User: The target is a DUF4268 domain-containing protein from Methanobrevibacter: MTSTKMLQYNYWAKVKEEIDNKYPEFRSRKPYAQNFYNLALGSSLAEISLNINTQNSEIKSQIWIGNNKQLFDYLYEFKDEIELELELELNWKRLDNYKASIIEIVKNIDINNESNWDESIKWQLDIASKLYDAFSDRIKNFN

The starting minibinder is: MEKGDLTDLEIFRIFQDAVDAAHDRLREELSKHVGEELEEELMEIFYEAAGNQLTAARPVLFIN

Co-folded model of the target and the binder:
């Protein structure tokens, strides 16, 4: 296993542990050596996706909409309301040339340094919890 | 559910669930037959393979 793959697996294993100990609102998934980790929103159309990139020192917490531009457009009508509720600005990426659409927040932090993992994991999961609270009911209402 | 009724996300979840089931079956069977050190070594090979499969499947279903 490459060092990047080992880091990815170990990072998500620690995310799983943190969810199991401190975030009962989420159901944790098994860790694998990949650059993303998914959390359910209770929807067939969208999930929360945590992402890490060790090469550019970025981590992300995302709403990942699979192949539904109508849902993206529906949520976008609430953009100002959602951002006010969160007290955060989000990156709204419709991605017209791709199947998926993404609504995300990005943080610059170097997770090759394991001393950063308590901070990065807490950030990803705290943001994920806020995204769940702001988006889950609106996504249910779209159906 | 009938063929053609699932969203792309639901199809990806089927793939993820199958990988999870394979993980559980492999660990269960290995734990009966090998020591902890060999079990961990073989599970690490599985974690890398599973991560590669999920990484490859995601763009096919969500990102071109």
């Amino acid at each position: 296993m490459t060092s990047t793959k080992m880091l990815q697996y170990n990072y998500w294993a620690k995310v799983k542990e943190e969810i199991d100990n401190k975030y009962p609102e989420f159901r944790s998934r098994k860790p694998y050596a990949q650059n993303f980790y998914n959390l359910a929103l209770g929807s067939s159309l969208a999930e929360i996706s945590l992402n890490i990139n060790t090469q550019n020192s970025e981590i992300k917490s995302q709403i990942w909409i699979g192949n539904n531009k109508q849902l993206f457009d529906y949520l976008y009508e609430f953009k100002d309301e959602i951002e006010l509720e969160l007290e955060l600005e989000l990156n709204w990426k419709r991605l017209d040339n791709y199947k998926a659409s993404i609504i995300e927040i990005v943080k610059n932090i170097d997770i090759n340094n394991e001393s950063n993992w308590d901070e990065s994991i807490k950030w990803q999961l705290d943001i994920a919890s806020k995204l769940y609270d702001a988006f889950s009911d609106r996504i249910k209402n779209f159906n | 559910m009938e063929k053609g009724d699932l969203t792309d996300l639901e199809i990806f979840r089927i793939f993820q669930d199958a990988v999870d089931a394979a993980h559980d079956r492999l660990r269960e069977e290995l734990s009966k037959h090998v020591g902890e050190e060999l079990e961990e070594e073989l599970m690490e090979i599985f974690y890398e393979a599973a991560g590669n499969q999920l990484t490859a499947a995601r763009p096919v279903l969500f990102i071109n």

Advisor: All structures and binding changes discussed here are computed, not measured.

User: With Asp20Phe, Asn52Met and Leu54Phe, would the binder hold the target more firmly?

Advisor: No, far less firmly, the predictions say, and no reliable pose emerges. The binder's Asp20 originally forms a salt bridge with target Arg29 and a hydrogen bond with Tyr32. Its Asn52 hydrogen-bonds to target Lys5, and its Leu54 rests against Tyr32 and Gln34. Losing polar partners may hurt, but the three effects can't be separated.

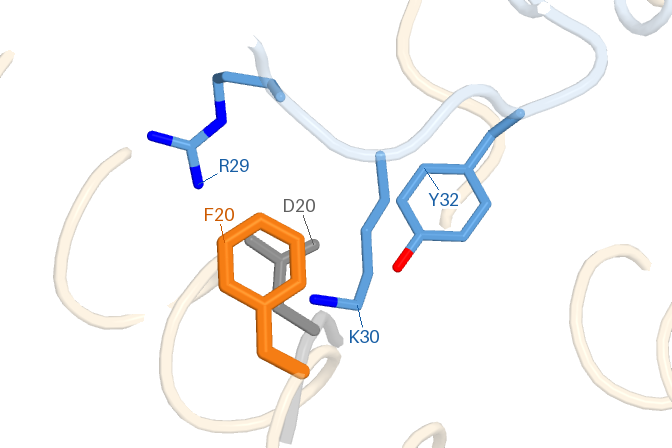
Asp20Phe, overlaid on the earlier pose near Arg29, Lys30 and Tyr32, with the old side chain gray, the new one orange and target residues blue. The close-ups each come from a single predicted structure, whose polar contacts are dashed; the text goes by what most predictions agree on, which may be fewer bonds.

User: Is a candidate with Arg13His and Val19Ile likely to gain or lose affinity?

Advisor: It is predicted to gain, and becomes the working design. In the binder's first helix, His13 hydrogen-bonds to target Glu47, replacing arginine's salt bridge there and its bond to the Ser43 backbone. Ile19, like valine, leans on target Tyr32. Binder Gln16 gains hydrogen bonds to target Arg29 and Asn38, though other contacts loosen. Neither mutation can take sole credit.

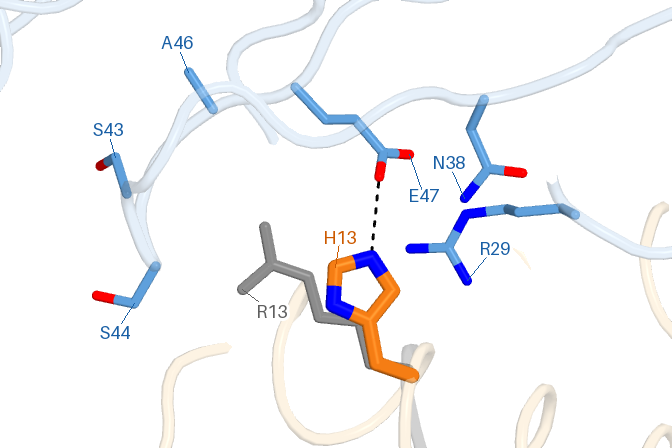
Arg13His, with target Arg29, Asn38, Ser43 and Glu47.

User: How does Phe12Trp stack up against the working design?

Advisor: Behind it in predicted binding. Either ring meets target Phe36, but binder Gln16 loses both new hydrogen bonds. The bulkier tryptophan may disturb its neighbors, despite added packing elsewhere.

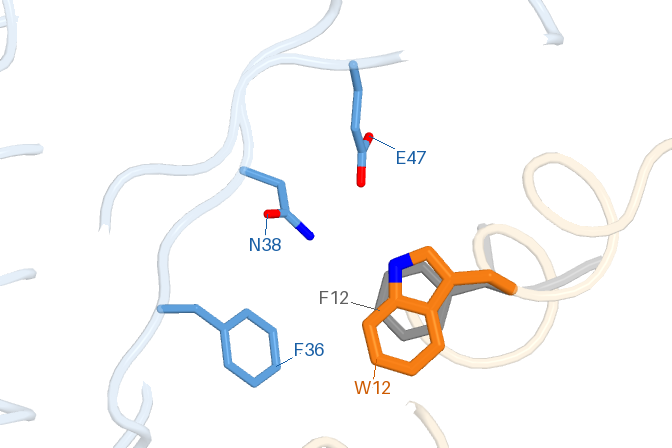
Phe12Trp, with target Phe36, Asn38 and Glu47.

User: Where should Glu44Ser rank?

Advisor: Level with the working design in the predictions, so it isn't kept. Glutamate in the binder's second helix lies against target Met1, which serine only grazes. That contact seems dispensable.

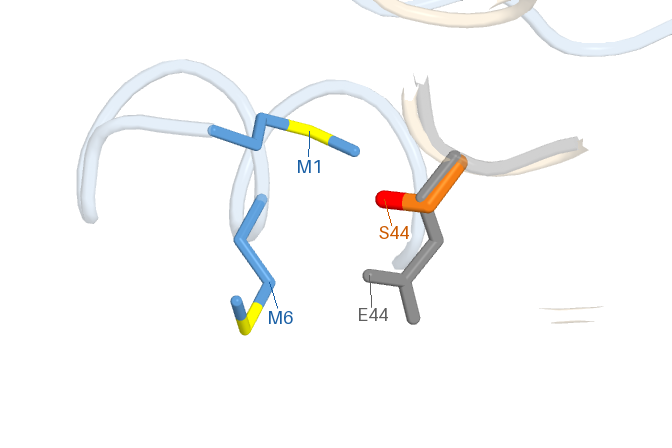
Glu44Ser, with target Met1 and Met6.

User: Would His13Gln tighten the grip?

Advisor: No, the predicted grip weakens. Glutamine hardly reaches target Glu47, losing histidine's hydrogen bond, and binder Gln16 lets go of target Arg29. The ring probably presents its donor better here.

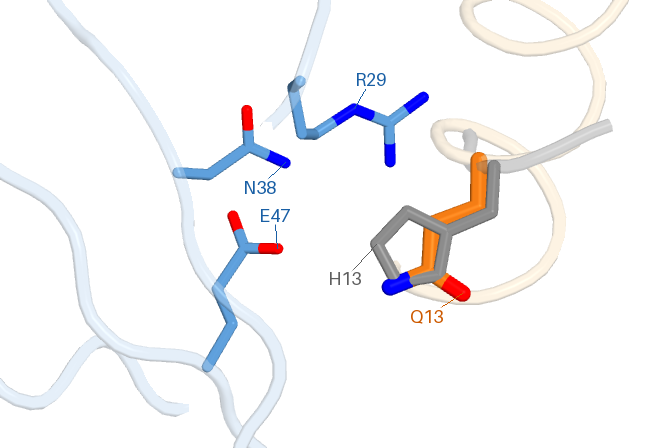
His13Gln, with target Arg29, Asn38 and Glu47.

User: Should Tyr47Val with Arg58Gln raise or lower affinity?

Advisor: The pair is expected to lower it. Binder Val47 still contacts target Tyr9 and Tyr32, but loses hydrogen bonds to Tyr9 and the Ala33 backbone. Binder Gln58 stays against target Phe36 and Trp64, without arginine's salt bridge to Glu47 or hydrogen bond to Ser49. Polar losses at either site could be responsible.

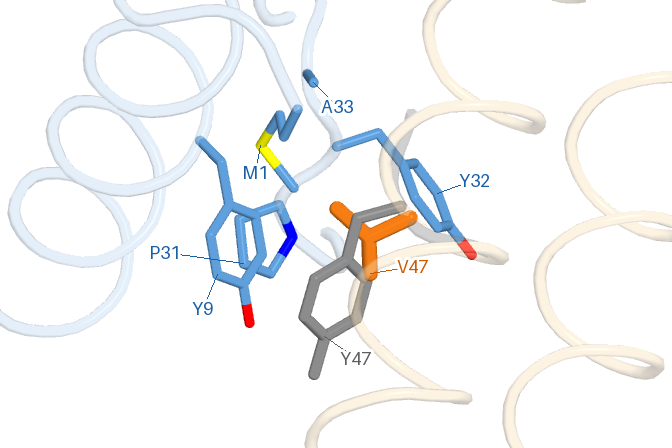
Tyr47Val, with target Tyr9, Tyr32 and Ala33.

User: How does a candidate with Ala50Met, Thr55Gln and Arg58Ile compare?

Advisor: It falls far behind in predicted binding, with no trustworthy pose. In the working design, Ala50 sits against target Tyr32, and Thr55 skims Gln34 and Phe36. Methionine might crowd the tyrosine, while isoleucine cannot supply Arg58's polar bonds.

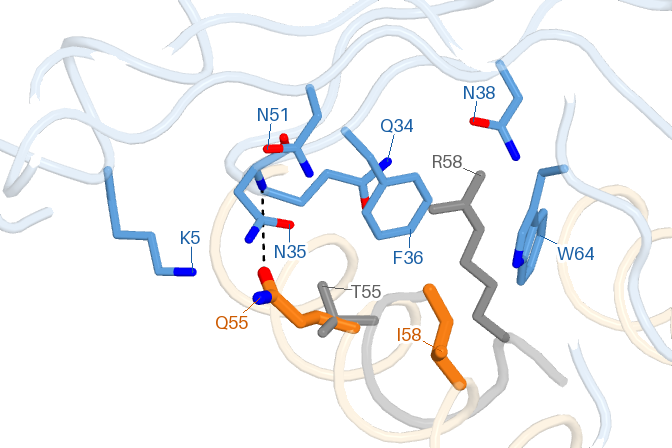
Arg58Ile and Thr55Gln, with target Gln34, Phe36 and Trp64.

User: Where do Asp8Ser, Leu9Phe and Tyr47Asn together rank?

Advisor: Above the working design in predicted binding, so all three carry forward. Binder Phe9 keeps leucine's contacts with target Leu45, Ala46 and Glu47 and also reaches Trp64, plausibly filling that hydrophobic patch better. Binder Ser8 gives up a hydrogen bond to target Asn67. Binder Asn47 loses the one to target Tyr9, but keeps its packing and the backbone bond to Ala33. Which mutation drives the gain is unresolved.

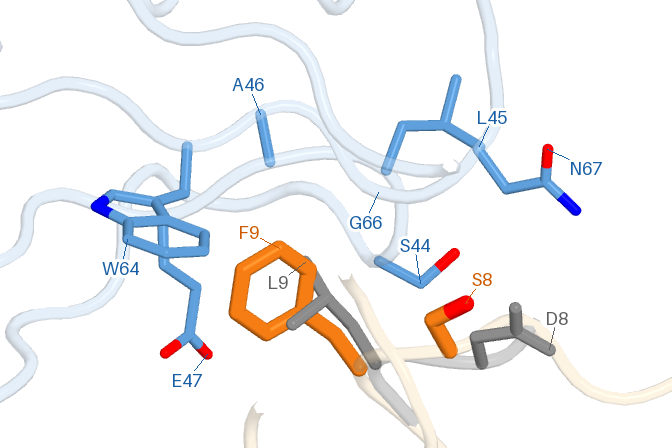
Leu9Phe and Asp8Ser, with target Leu45, Ala46, Glu47, Trp64 and Asn67.

User: Would the binder hold on better with Phe12Val?

Advisor: No, it is predicted to bind far more weakly, with no dependable pose. Valine is probably too short to replace the ring against target Phe36. Since tryptophan also does worse, phenylalanine looks the best fit of the three.

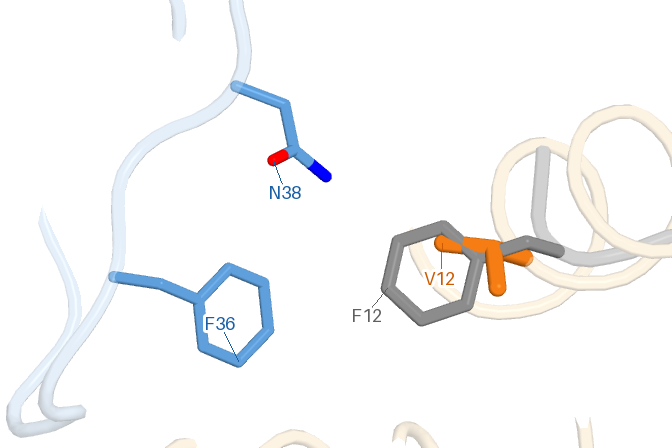
Phe12Val, with target Phe36 and Asn38.

User: Do Phe46Ile, Asn52Tyr and Leu54Ser add or cost affinity?

Advisor: A large loss is predicted, and the placement becomes uncertain. Binder Phe46 only brushes target Tyr32, so likelier causes are losing Asn52's hydrogen bond to target Lys5 or Leu54's greasy contact with Tyr32 and Gln34.

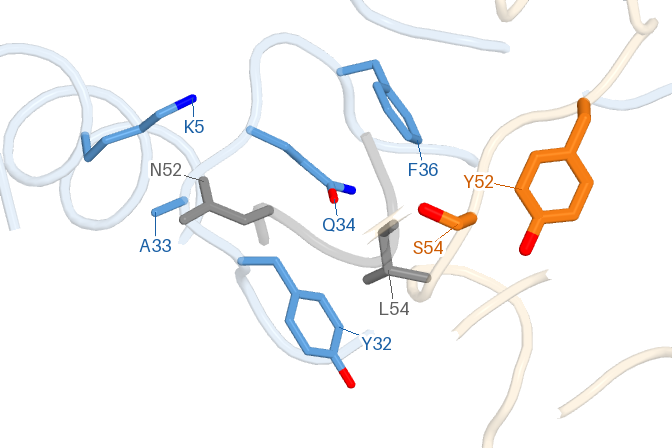
Leu54Ser and Asn52Tyr, with target Lys5, Tyr32 and Gln34.

User: How does Asn52Asp compare with the working design?

Advisor: Roughly level in predicted binding, so asparagine stays. The hydrogen bond to target Lys5 becomes a salt bridge, whose extra attraction may be offset by the cost of taking a charge away from water.

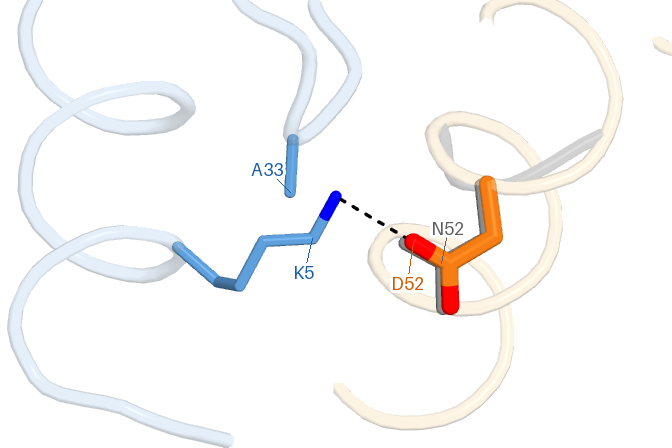
Asn52Asp, with target Lys5 and Ala33.

User: Where would you place Asp17Ala, Ile19Val and Asp20Ala together?

Advisor: Far below the working design in the predictions, without a credible pose. The alanines remove both aspartates' salt bridges to target Arg29, plus Asp20's hydrogen bond to Tyr32. That seems a likelier cause than restoring the starting valine, though no mutation is isolated.

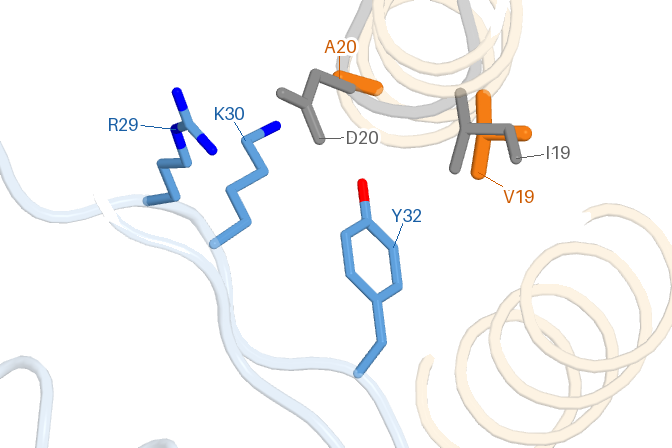
Asp20Ala and Ile19Val, with target Arg29, Lys30 and Tyr32.

User: Would Leu38Met make binding firmer?

Advisor: No, predicted binding is about as before, and leucine stays. Neither side chain at this second-helix position has lasting contact with the target.

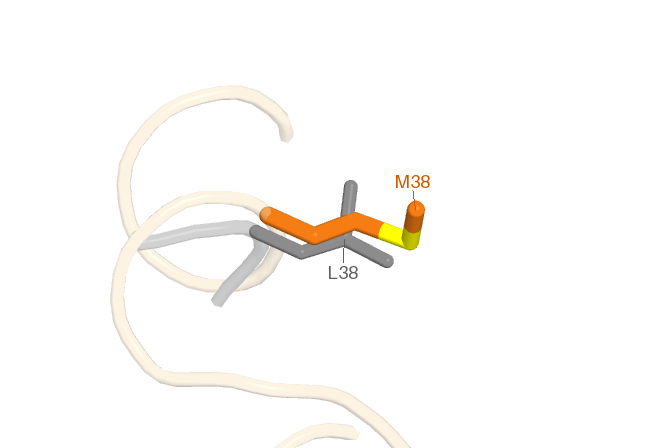
Leu38Met, with no target residue near enough to draw.

User: Is Gly51Asp likely to gain or lose affinity?

Advisor: It is predicted to lose heavily, and no convincing pose is found. Binder Gly51 lies just beside target Lys5, Tyr32, Ala33 and Gln34. Having no side chain probably lets the helix approach closely, leaving little room for aspartate.

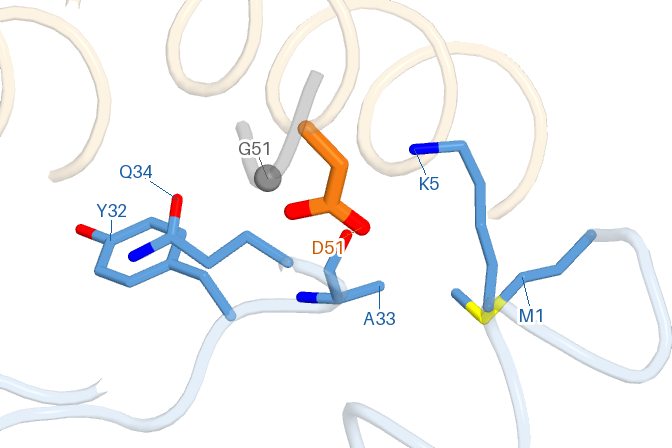
Gly51Asp, with target Lys5, Tyr32, Ala33 and Gln34.

User: How does a candidate with Glu10Ala, Arg58Lys and Leu61Val fare?

Advisor: Far behind the working design in predicted binding. Binder Ala10 loses glutamate's contact with target Ser44. Binder Lys58 keeps arginine's contacts with target Phe36, Trp64 and Ser49, and Val61, like leucine, just grazes target Lys99. However, binder Phe62 loses its backbone bond to Lys99 and its packing against Ala100, so several small slips may add up.

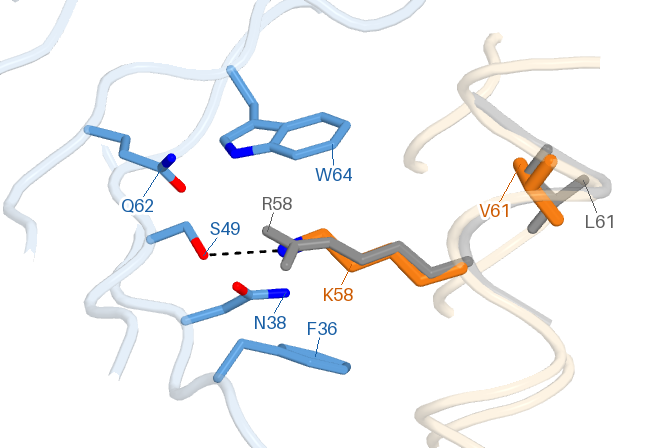
Arg58Lys and Leu61Val, with target Phe36, Ser49 and Trp64.

User: How should Pro59Glu rank?

Advisor: Higher in predicted binding, making it the working design. Neither residue has steady target contact, but neighboring Arg58 regains a hydrogen bond to target Asn38. Removing proline may relax the second helix, an indirect effect the contacts can't establish.

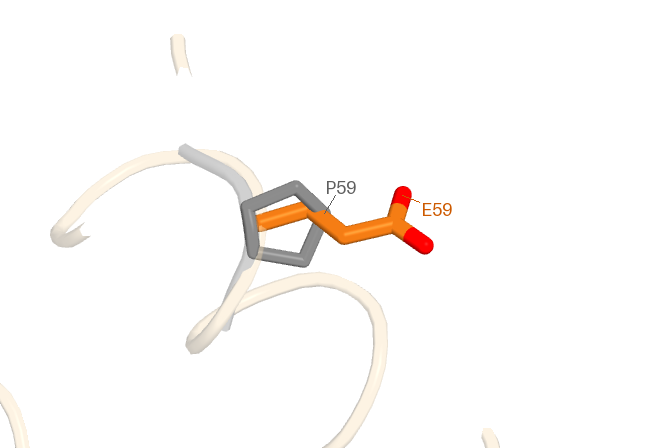
Pro59Glu, with no target residue within drawing range.

User: Would Phe9Asp with Phe62Tyr strengthen the hold?

Advisor: No, the modelled hold is far weaker. Binder Asp9 gives up the ring's hydrophobic packing and puts a negative charge near target Glu47, which should repel it. Binder Tyr62 keeps most of phenylalanine's contacts, including backbone bonds to target Lys99 and Ala100, so Asp9 is the likelier cause.

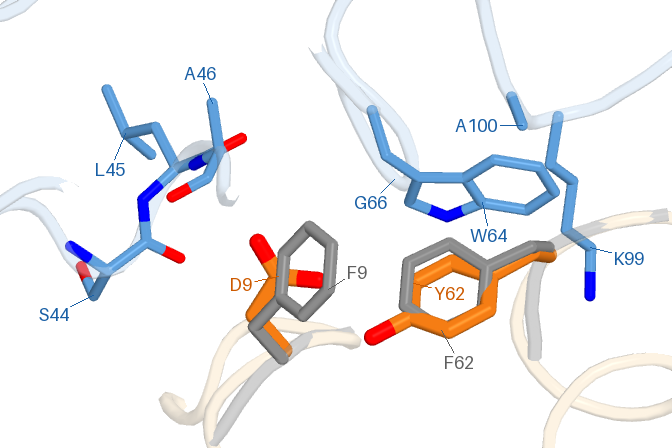
Phe62Tyr and Phe9Asp, with target Leu45, Trp64, Lys99 and Ala100.

User: Should Glu10Leu with Asp20Thr raise or lower affinity?

Advisor: A steep drop is predicted. Binder Thr20 keeps aspartate's contacts with target Lys30 and Tyr32, though without the charge, while Leu10 loses touch with target Ser44. Elsewhere, binder Asn47 slips from target Tyr32 and Ala33, and binder Arg58 from Asn38. The local changes don't fully explain so large a loss.

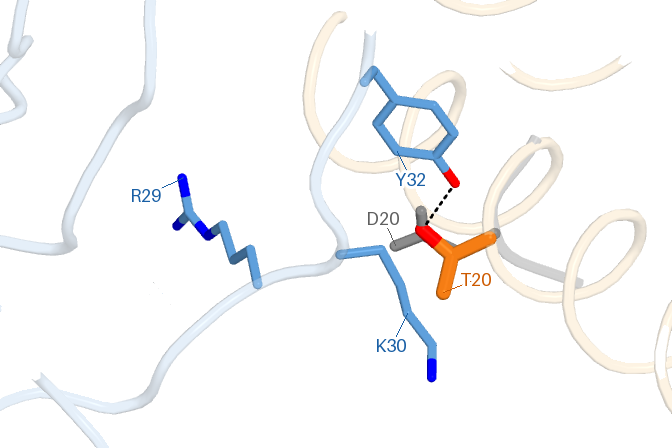
Asp20Thr, with target Arg29, Lys30 and Tyr32.

User: Which design is best overall?

Advisor: The one carrying Asp8Ser, Leu9Phe, Arg13His, Val19Ile, Tyr47Asn and Pro59Glu. It is predicted to bind far better than the start, with a confidently modelled interface.

Its sequence is: MEKGDLTSFEIFHIFQDAIDAAHDRLREELSKHVGEELEEELMEIFNEAAGNQLTAAREVLFIN

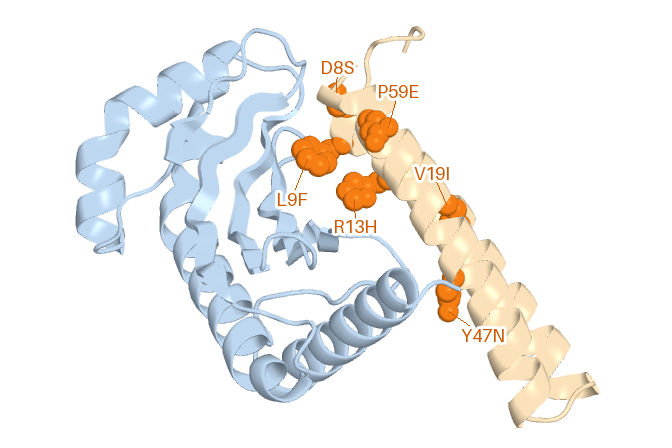
The final complex, with the target pale blue, the binder pale orange and mutated side chains as orange spheres.

User: What does this target want from a binder?

Advisor: The predictions favor phenylalanine at binder position 12, against target Phe36, and histidine at 13, bonding to target Glu47. The best design also sets Phe9 and Phe62 against target Trp64, and surrounds target Tyr32 with Ile19, Ala50 and Leu54.

Polar groups complete the modelled interface: binder Asp20 and Asp24 by target Lys30, asparagine or aspartate at 52 for target Lys5, and Arg58 for target Asn38 and Ser49. Backbone bonds tie binder position 47 to target Ala33, and 62 to Lys99 and Ala100.

The predictions favor keeping glycine at binder position 51 and having glutamate rather than proline at 59. They argue against resizing Phe12 and, more tentatively, against a negative charge at 9. Every candidate replacing Glu10, Asp20, Leu54 or Arg58 also does worse, though always alongside other mutations.